# Side-chain swaps in a minibinder against ribosomal RNA large subunit methyltransferase H

The target was ribosomal RNA large subunit methyltransferase H from Acidobacteriota, possibly a single domain of the protein.

Target sequence: MDTKICIFCHRSPRTRTLIPVRITLATIRDSAPRNSPLAALTRDYIERTNPFIPAEWTPLKTVPDLLALRARPASVLLLLDSTGRQYGSVEFANLLGSLRDGGKRSALLAIGPADGWSPADVKSADHLISLGPMTLPHQLAAVVLAEQIYRAATILARHPYHLGH

The starting minibinder, 87 residues long: MSEAERLAEEADRLMKEAERALKRGDFEAAPRILERGEAVLQRLFEIAASEELSEEAKKRLMDAVRTFHRVLWEYIDGQRKAEEAAS

A model of the two together, with the target as the first chain:
Amino acid sequence: MDTKICIFCHRSPRTRTLIPVRITLATIRDSAPRNSPLAALTRDYIERTNPFIPAEWTPLKTVPDLLALRARPASVLLLLDSTGRQYGSVEFANLLGSLRDGGKRSALLAIGPADGWSPADVKSADHLISLGPMTLPHQLAAVVLAEQIYRAATILARHPYHLGH
Amino acid sequence: MSEAERLAEEADRLMKEAERALKRGDFEAAPRILERGEAVLQRLFEIAASEELSEEAKKRLMDAVRTFHRVLWEYIDGQRKAEEAAS
């Protein structure tokens, strides 16, 4: 419940009820064991995100599988790519918030195959995002992106996680 | 001590070193130290894929990954703030 009050109006200026955005962490051709310690951390962050924003981790075999998900209505494709924009934690939260507030129903955050994205894949993306100056192995990139998703969700909900971690 | 345990300890040392570099504002050293830490963690992942780790090694691996993540995002946030202050 939003209790903010406009000075000229007794009604809360709270955002209207929005169709919730669902966040999908998509990992393409991930060869890691499903029960590895890194997979457990990735799942844990995604599970922790769900009380704030619906989220799931979806391992996929191929890029066409990802594009099939992207073809659904009101979807946004964000690729993890070294040429992408580096977002600070607050900026990333603002990006996700703007997608939610703008009526998107699905945000697909994708970690590509080990060979990287093709130029056509990059061209098809709505956003390219980067995890800083270094290339990360797939399993580590998944954990880092999952934690950033959780952190962004907590920032949007004003949960103190970001302040203490 | 197993190879995984040694690598987990090395990763921990590197993450603390990178954190100290960030606190000093050394944005050239911090990413180089993080790259070394990432390489150590990658080696740990290779070991974990081929053999069962002890409970202690699993804990150290998970702690090292969490620390790497925290330091990485502190670096990204700090770099962005430094660039804003310079503009």

The site on the target combined hydrophobic helix residues, including Leu38, Leu140 and Val144, with a loop carrying Leu131, Met134 and Pro137 and with the acidic Glu91 and Glu147. The binder met this surface with its second and third helices. None of these binders was made or assayed; all structures and outcomes were computed.

## p.Val65Ala

The first mutant shortened binder Val65, which rested against target Val143 from helix 3. Its predicted affinity probably sank below that of the starting design. The complex could no longer be modelled reliably, perhaps because alanine left a hydrophobic gap, and valine stayed.

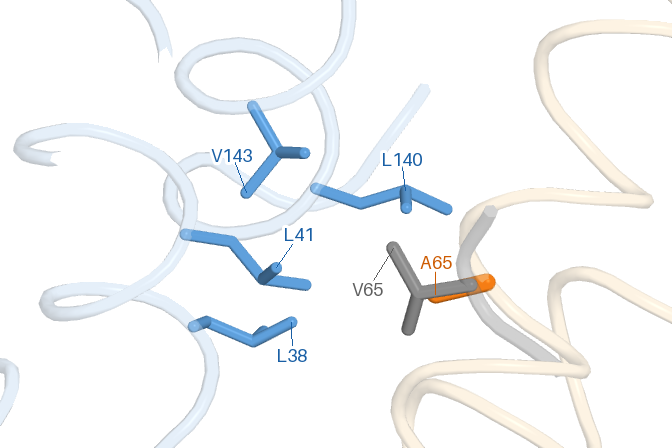
The p.Val65Ala mutant is laid onto the earlier pose, with the old side chain gray, the new one orange, and target Leu38, Leu41, Leu140 and Val143 blue. Here and below, any dashes link polar atoms that lie close in one sampled model; only those that persist from model to model count as bonds in the text.

## p.Ala49Val

Binder Ala49, in helix 2, had no consistent partner on the target. When valine was introduced, the modelled complex was about as tight as before. Valine found no partner either, which may explain the result, although binder Trp73 gained contact with target Ser89. The swap was not kept.

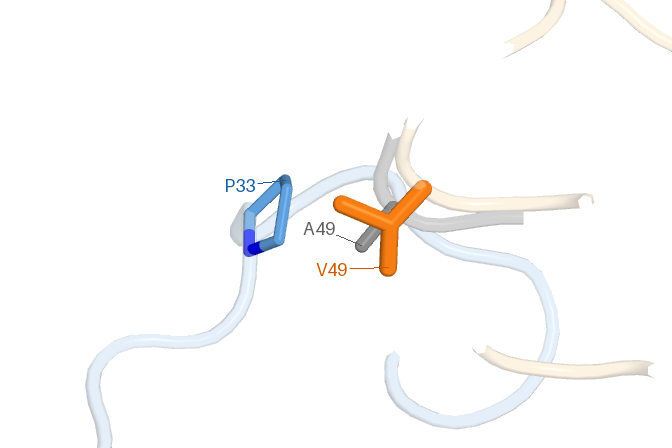
The p.Ala49Val swap is shown with target Pro33.

## p.Phe45Lys

Binder Phe45, in helix 2, lay against target Leu38 and Leu140. Under p.Phe45Lys, predicted affinity went down. No dependable binding arrangement emerged, plausibly because a charge is costly to bury between leucines, so the swap was dropped.

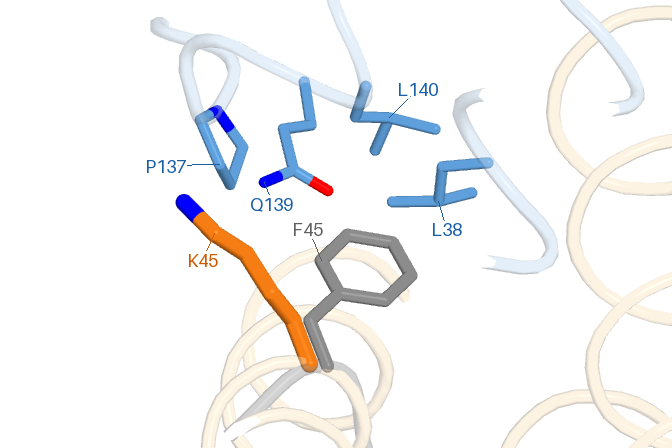
The p.Phe45Lys swap is shown with target Leu38, Pro137, Gln139 and Leu140.

## p.Arg66Lys

Lysine replaced binder Arg66, a helix 3 residue that grazed target Tyr45. In the prediction, this mutant seemed to bind about as strongly as the starting design. Lysine leaned on target Leu41 and preserved the positive charge, apparently an even trade. Arginine remained.

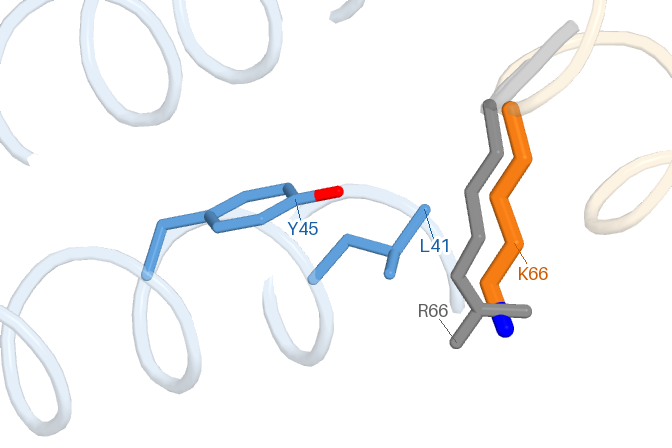
The p.Arg66Lys swap appears with target Leu41 and Tyr45.

## p.Phe45Ile

This mutant put isoleucine in place of binder Phe45, the ring touching target Leu38 and Leu140. Versus the starting design, it was predicted to bind far better, and it became the best design so far.

Ile45 retained only the Leu38 contact, but other contacts appeared. Binder Leu61 met target Leu38, binder Met62 met target Pro37, and binder His69 formed a hydrogen bond to target Tyr45. A smaller side chain that was still hydrophobic may have let helix 3 settle more closely onto the target.

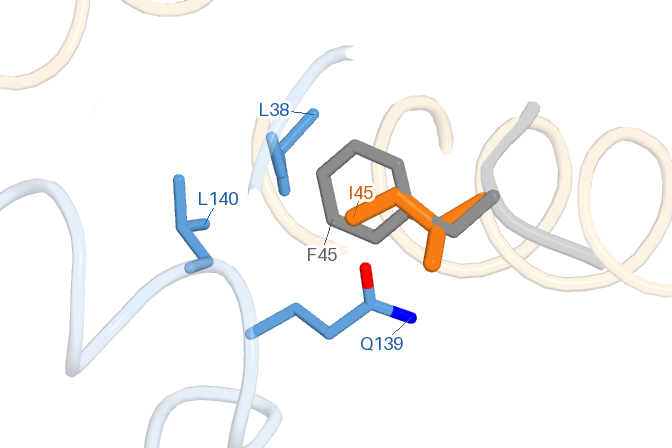
The p.Phe45Ile swap is shown with target Leu38, Gln139 and Leu140.

## p.Ile76Gln

Binder Ile76, in helix 3, sat against Leu131 in the target loop. When glutamine was introduced into the best design so far, predicted binding was greatly weakened. The binder's placement became uncertain, suggesting that a polar amide could not replace this hydrophobic contact. Isoleucine stayed.

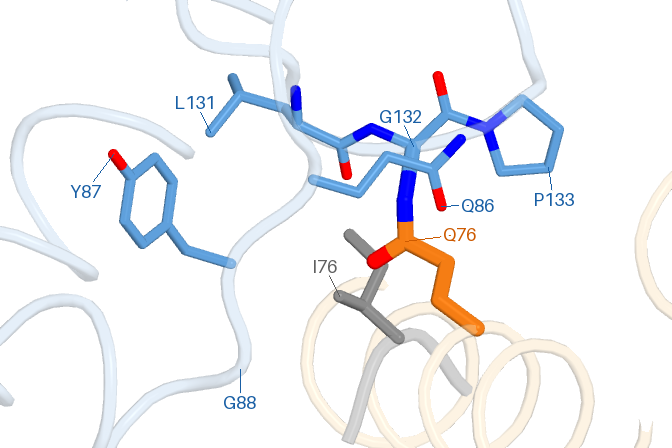
The p.Ile76Gln swap appears with target residues including Tyr87, Leu131 and Pro133.

## p.Leu72Ile

Binder Leu72, which touched target Val144 from helix 3, became its isomer isoleucine. The mutant's predicted affinity probably sank far below that of the best design so far.

Ile72 only brushed target Leu131 and Leu136. Binder Glu35, His69 and Trp73 lost packing against target Met134, Tyr45 and Val144, respectively. Meanwhile, binder Leu41 reached target Leu140, and binder Trp73 met target Tyr87 and Gly88. Branching closer to the backbone may have shifted the whole interface into a poorer fit. Leucine was retained.

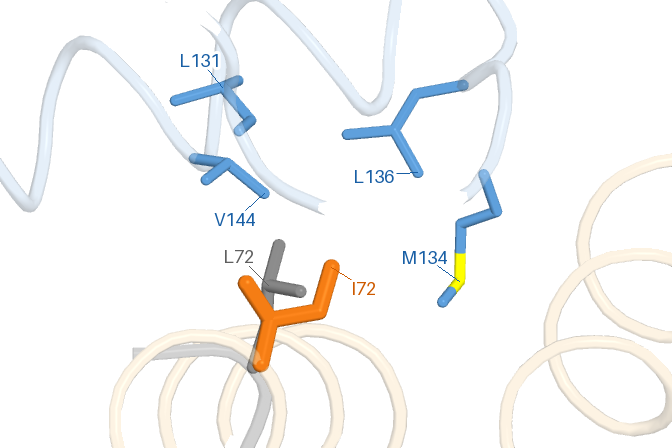
The p.Leu72Ile swap is shown with target Leu131, Met134, Leu136 and Val144.

## p.Ile76Tyr

Binder Ile76, the partner of target Leu131, was next exchanged for tyrosine. With this swap, the modelled complex was much weaker. It had no well-defined arrangement, and the swap was discarded. Together with the glutamine result, this suggested a need for a compact, nonpolar side chain here.

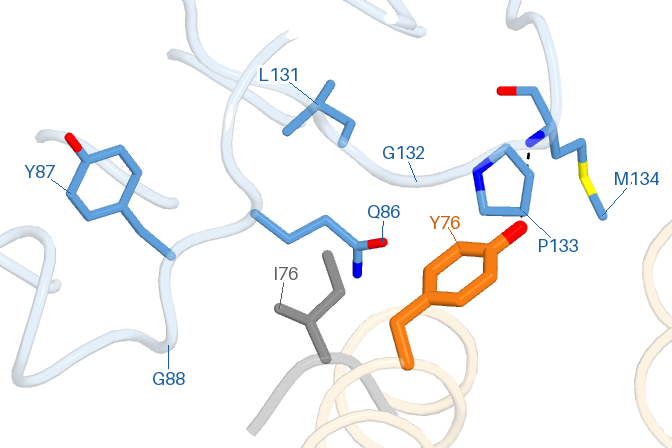
The p.Ile76Tyr swap appears with target residues including Tyr87, Leu131 and Met134.

## p.Tyr75His

Binder Tyr75, in helix 3, made glancing contact with target Pro133. Under p.Tyr75His, computed affinity went down. Histidine had no lasting contact, and neighbouring binder Ile76 lost its hold on target Leu131. Tyrosine, which was kept, may have helped seat this end of the helix against the loop.

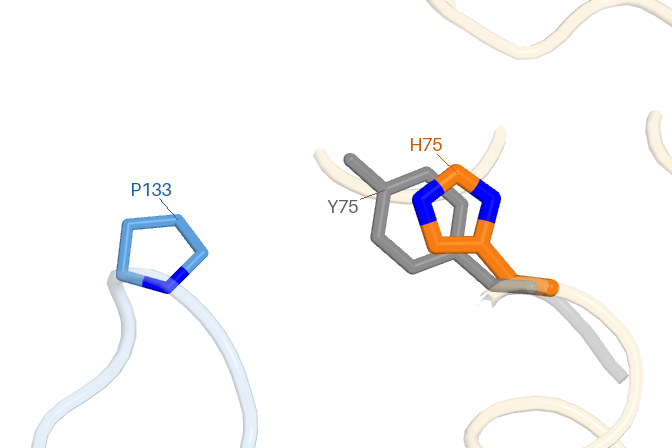
The p.Tyr75His swap is shown with target Pro133.

## p.Ala49Asp

Aspartate replaced binder Ala49, which still lacked a regular target contact. In the prediction, the mutant seemed to bind more strongly than the best design so far. Asp49 lay against target Pro33 and hydrogen-bonded to target Gln139, a bond that neither an alanine nor a valine side chain can make. That may have contributed, though new contacts alone do not establish a cause. The swap was carried forward alongside Ile45.

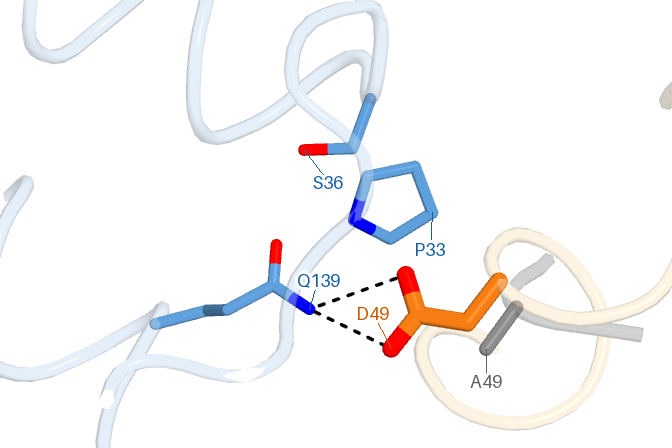
The p.Ala49Asp swap appears with target Pro33, Ser36 and Gln139.

## p.Ile45Tyr

Binder Ile45, resting on target Leu38, became tyrosine. Versus the best design so far, this mutant was predicted to bind far worse. It could not be placed on the target with any certainty. Tyrosine restored the bulk of phenylalanine and added a hydroxyl, probably a poor match for this nonpolar spot. Isoleucine remained.

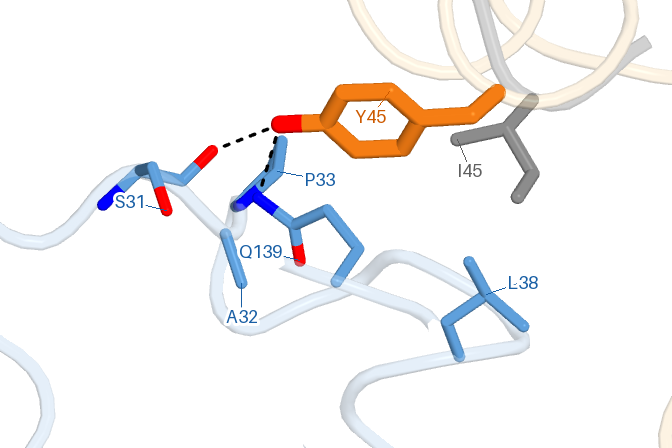
The p.Ile45Tyr swap is shown with target residues including Pro33, Leu38 and Gln139.

## p.His69Ser

Binder His69, in helix 3, touched target Tyr45, Val144 and Glu147 and hydrogen-bonded to the tyrosine. When serine was introduced into the best design so far, predicted binding improved, and the swap was adopted.

Ser69 gave up target Tyr45, stayed against Val144 and hydrogen-bonded to Glu147. Binder Arg66 also reached target Leu41, while binder Trp73 gained a hydrogen bond to the backbone of target Val144. The small hydroxyl side chain probably satisfied the carboxylate while leaving room for its neighbours to fit.

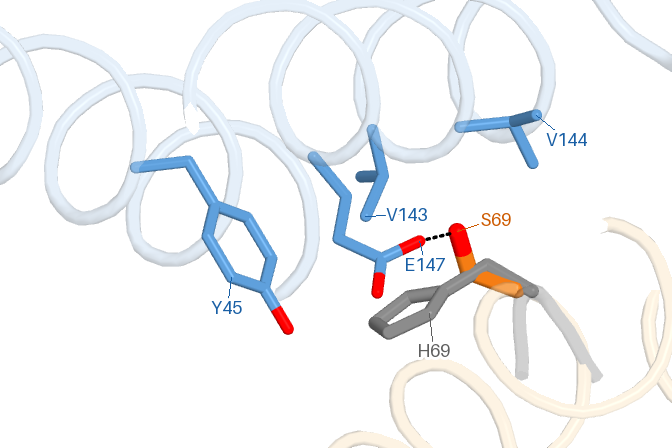
The p.His69Ser swap appears with target Tyr45, Val143, Val144 and Glu147.

## p.Asp49Gly

This mutant removed the side chain of binder Asp49, which contacted target Pro33 and Gln139. Its predicted affinity probably stayed level with that of the best design so far. Glycine lost both contacts at no evident cost, so they did not readily explain the earlier gain from aspartate. Asp49 was retained.

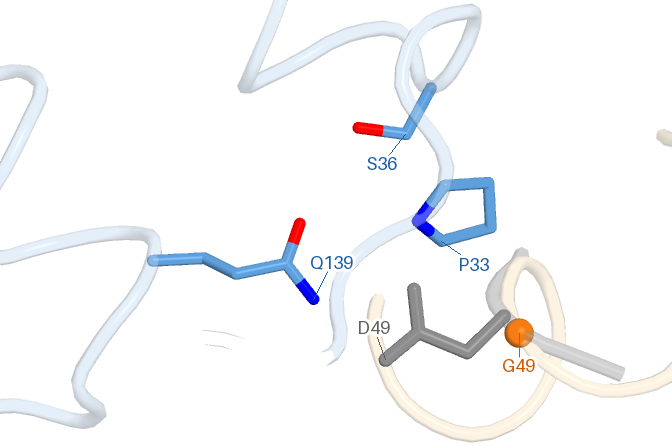
The p.Asp49Gly swap is shown with target Pro33, Ser36 and Gln139.

## p.Glu35Lys

Binder Glu35, in helix 2, by now only skimmed target Met134. When lysine reversed its charge, the modelled complex was essentially no different in strength. Lys35 was just as peripheral, which likely made its charge unimportant. Binder Glu38, Leu72 and Tyr75 gained contacts with target Leu136, Met134 and Pro133, respectively, but the swap was not kept.

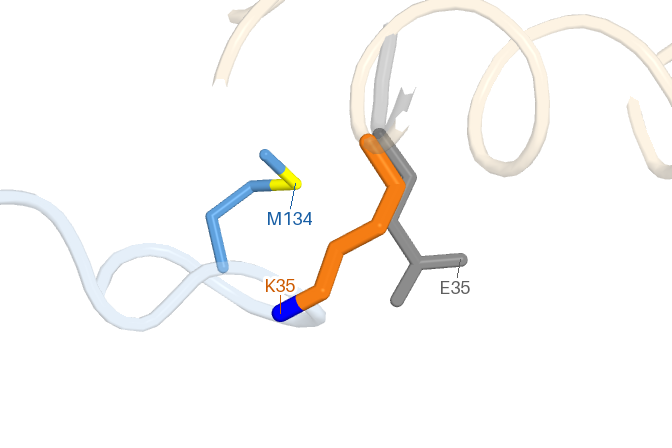
The p.Glu35Lys swap appears with target Met134.

## p.Glu35Gly

The same binder glutamate, at the edge of target Met134, was then cut back to glycine. Under this swap, predicted affinity held steady. The marginal contact persisted, again suggesting that this side chain contributed little. Glu35 stayed.

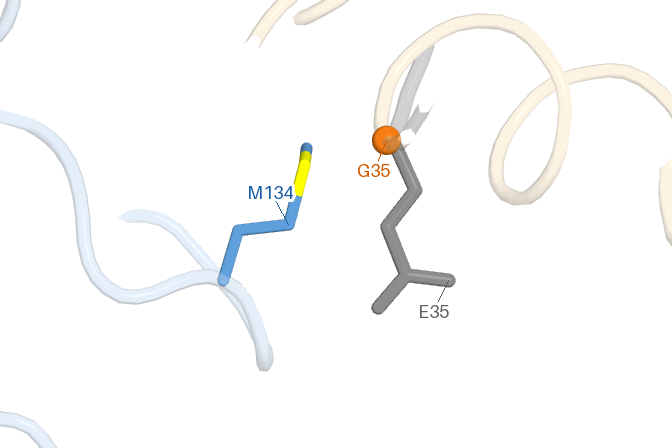
The p.Glu35Gly swap is shown with target Met134.

## p.Glu38Ile

Isoleucine replaced binder Glu38, which met target Pro137 from helix 2. As modelled, the mutant seemed to bind about as strongly as the best design so far. Ile38 covered target Met134, Leu136 and Pro137, and binder Ala48 reached target Pro37, but binder Phe68 lost target Met134. New hydrophobic packing may simply have displaced old, and the swap was set aside.

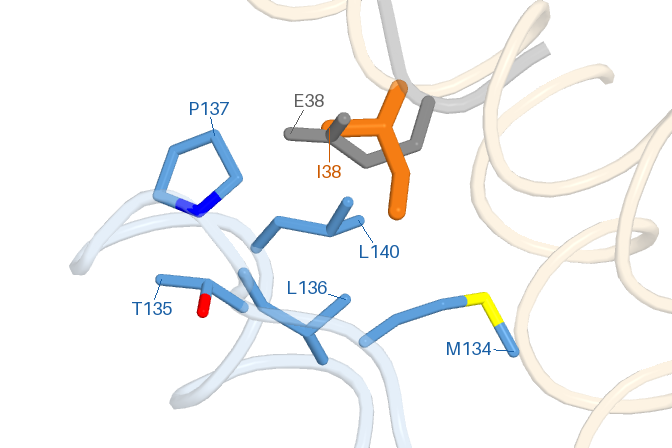
The p.Glu38Ile swap appears with target residues including Met134, Leu136 and Pro137.

## p.Asp77Glu

This swap lengthened binder Asp77, a helix 3 residue that lay against target Ser89 and hydrogen-bonded to its backbone and side chain. Versus the best design so far, the mutant was predicted to bind about equally well. Glu77 kept the backbone bond and touched target Gly88, which perhaps offset the lost side-chain bond. Aspartate remained.

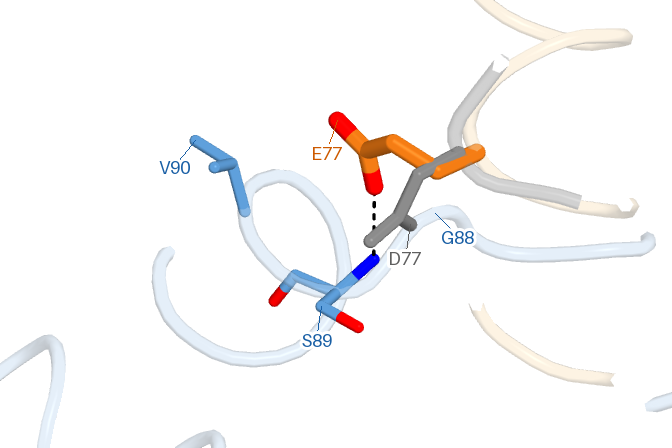
The p.Asp77Glu swap is shown with target Gly88, Ser89 and Val90.

## p.Phe45Ile + p.Ala49Asp + p.His69Ser

The best design overall carried these three swaps. Its interface was modelled with confidence, and it was predicted to bind far better than the starting design.

Final sequence: MSEAERLAEEADRLMKEAERALKRGDFEAAPRILERGEAVLQRLIEIADSEELSEEAKKRLMDAVRTFSRVLWEYIDGQRKAEEAAS

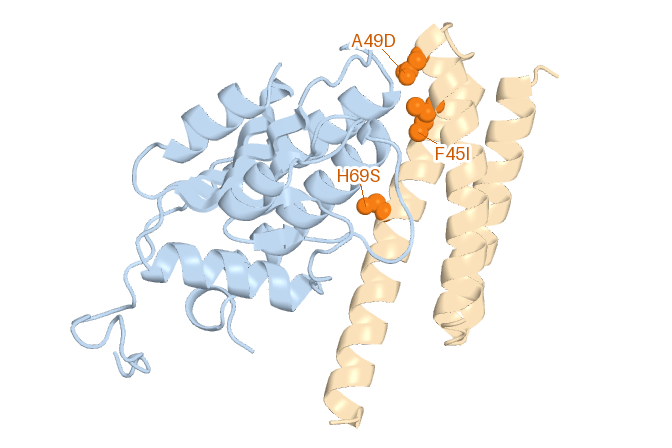
The whole final complex shows the target in pale blue and the binder in pale orange, with p.Phe45Ile + p.Ala49Asp + p.His69Ser as orange spheres.

## What this target wants from a binder

The predictions favored a closely fitted aliphatic core: binder Ile45 against target Leu38, Val65 against target Val143 and nearby leucines, leucine at position 72 and isoleucine at 76. Tyrosine was preferred to histidine at binder position 75. Binder Phe68 and Trp73 also lined the interface, and Arg80 formed a salt bridge with target Glu91, but these were never varied.

Around that core, the predictions favored serine at binder position 69, facing target Glu147, and aspartate at 49, although glycine did about as well there. Either acidic residue served at binder position 77, and positions 35, 38 and 66 tolerated the swaps tried without benefit.

The binder changes to avoid, by these predictions, were lysine or an aromatic ring at 45, shrinking 65 to alanine, moving the branch point at 72, and placing a polar or bulky side chain at 76.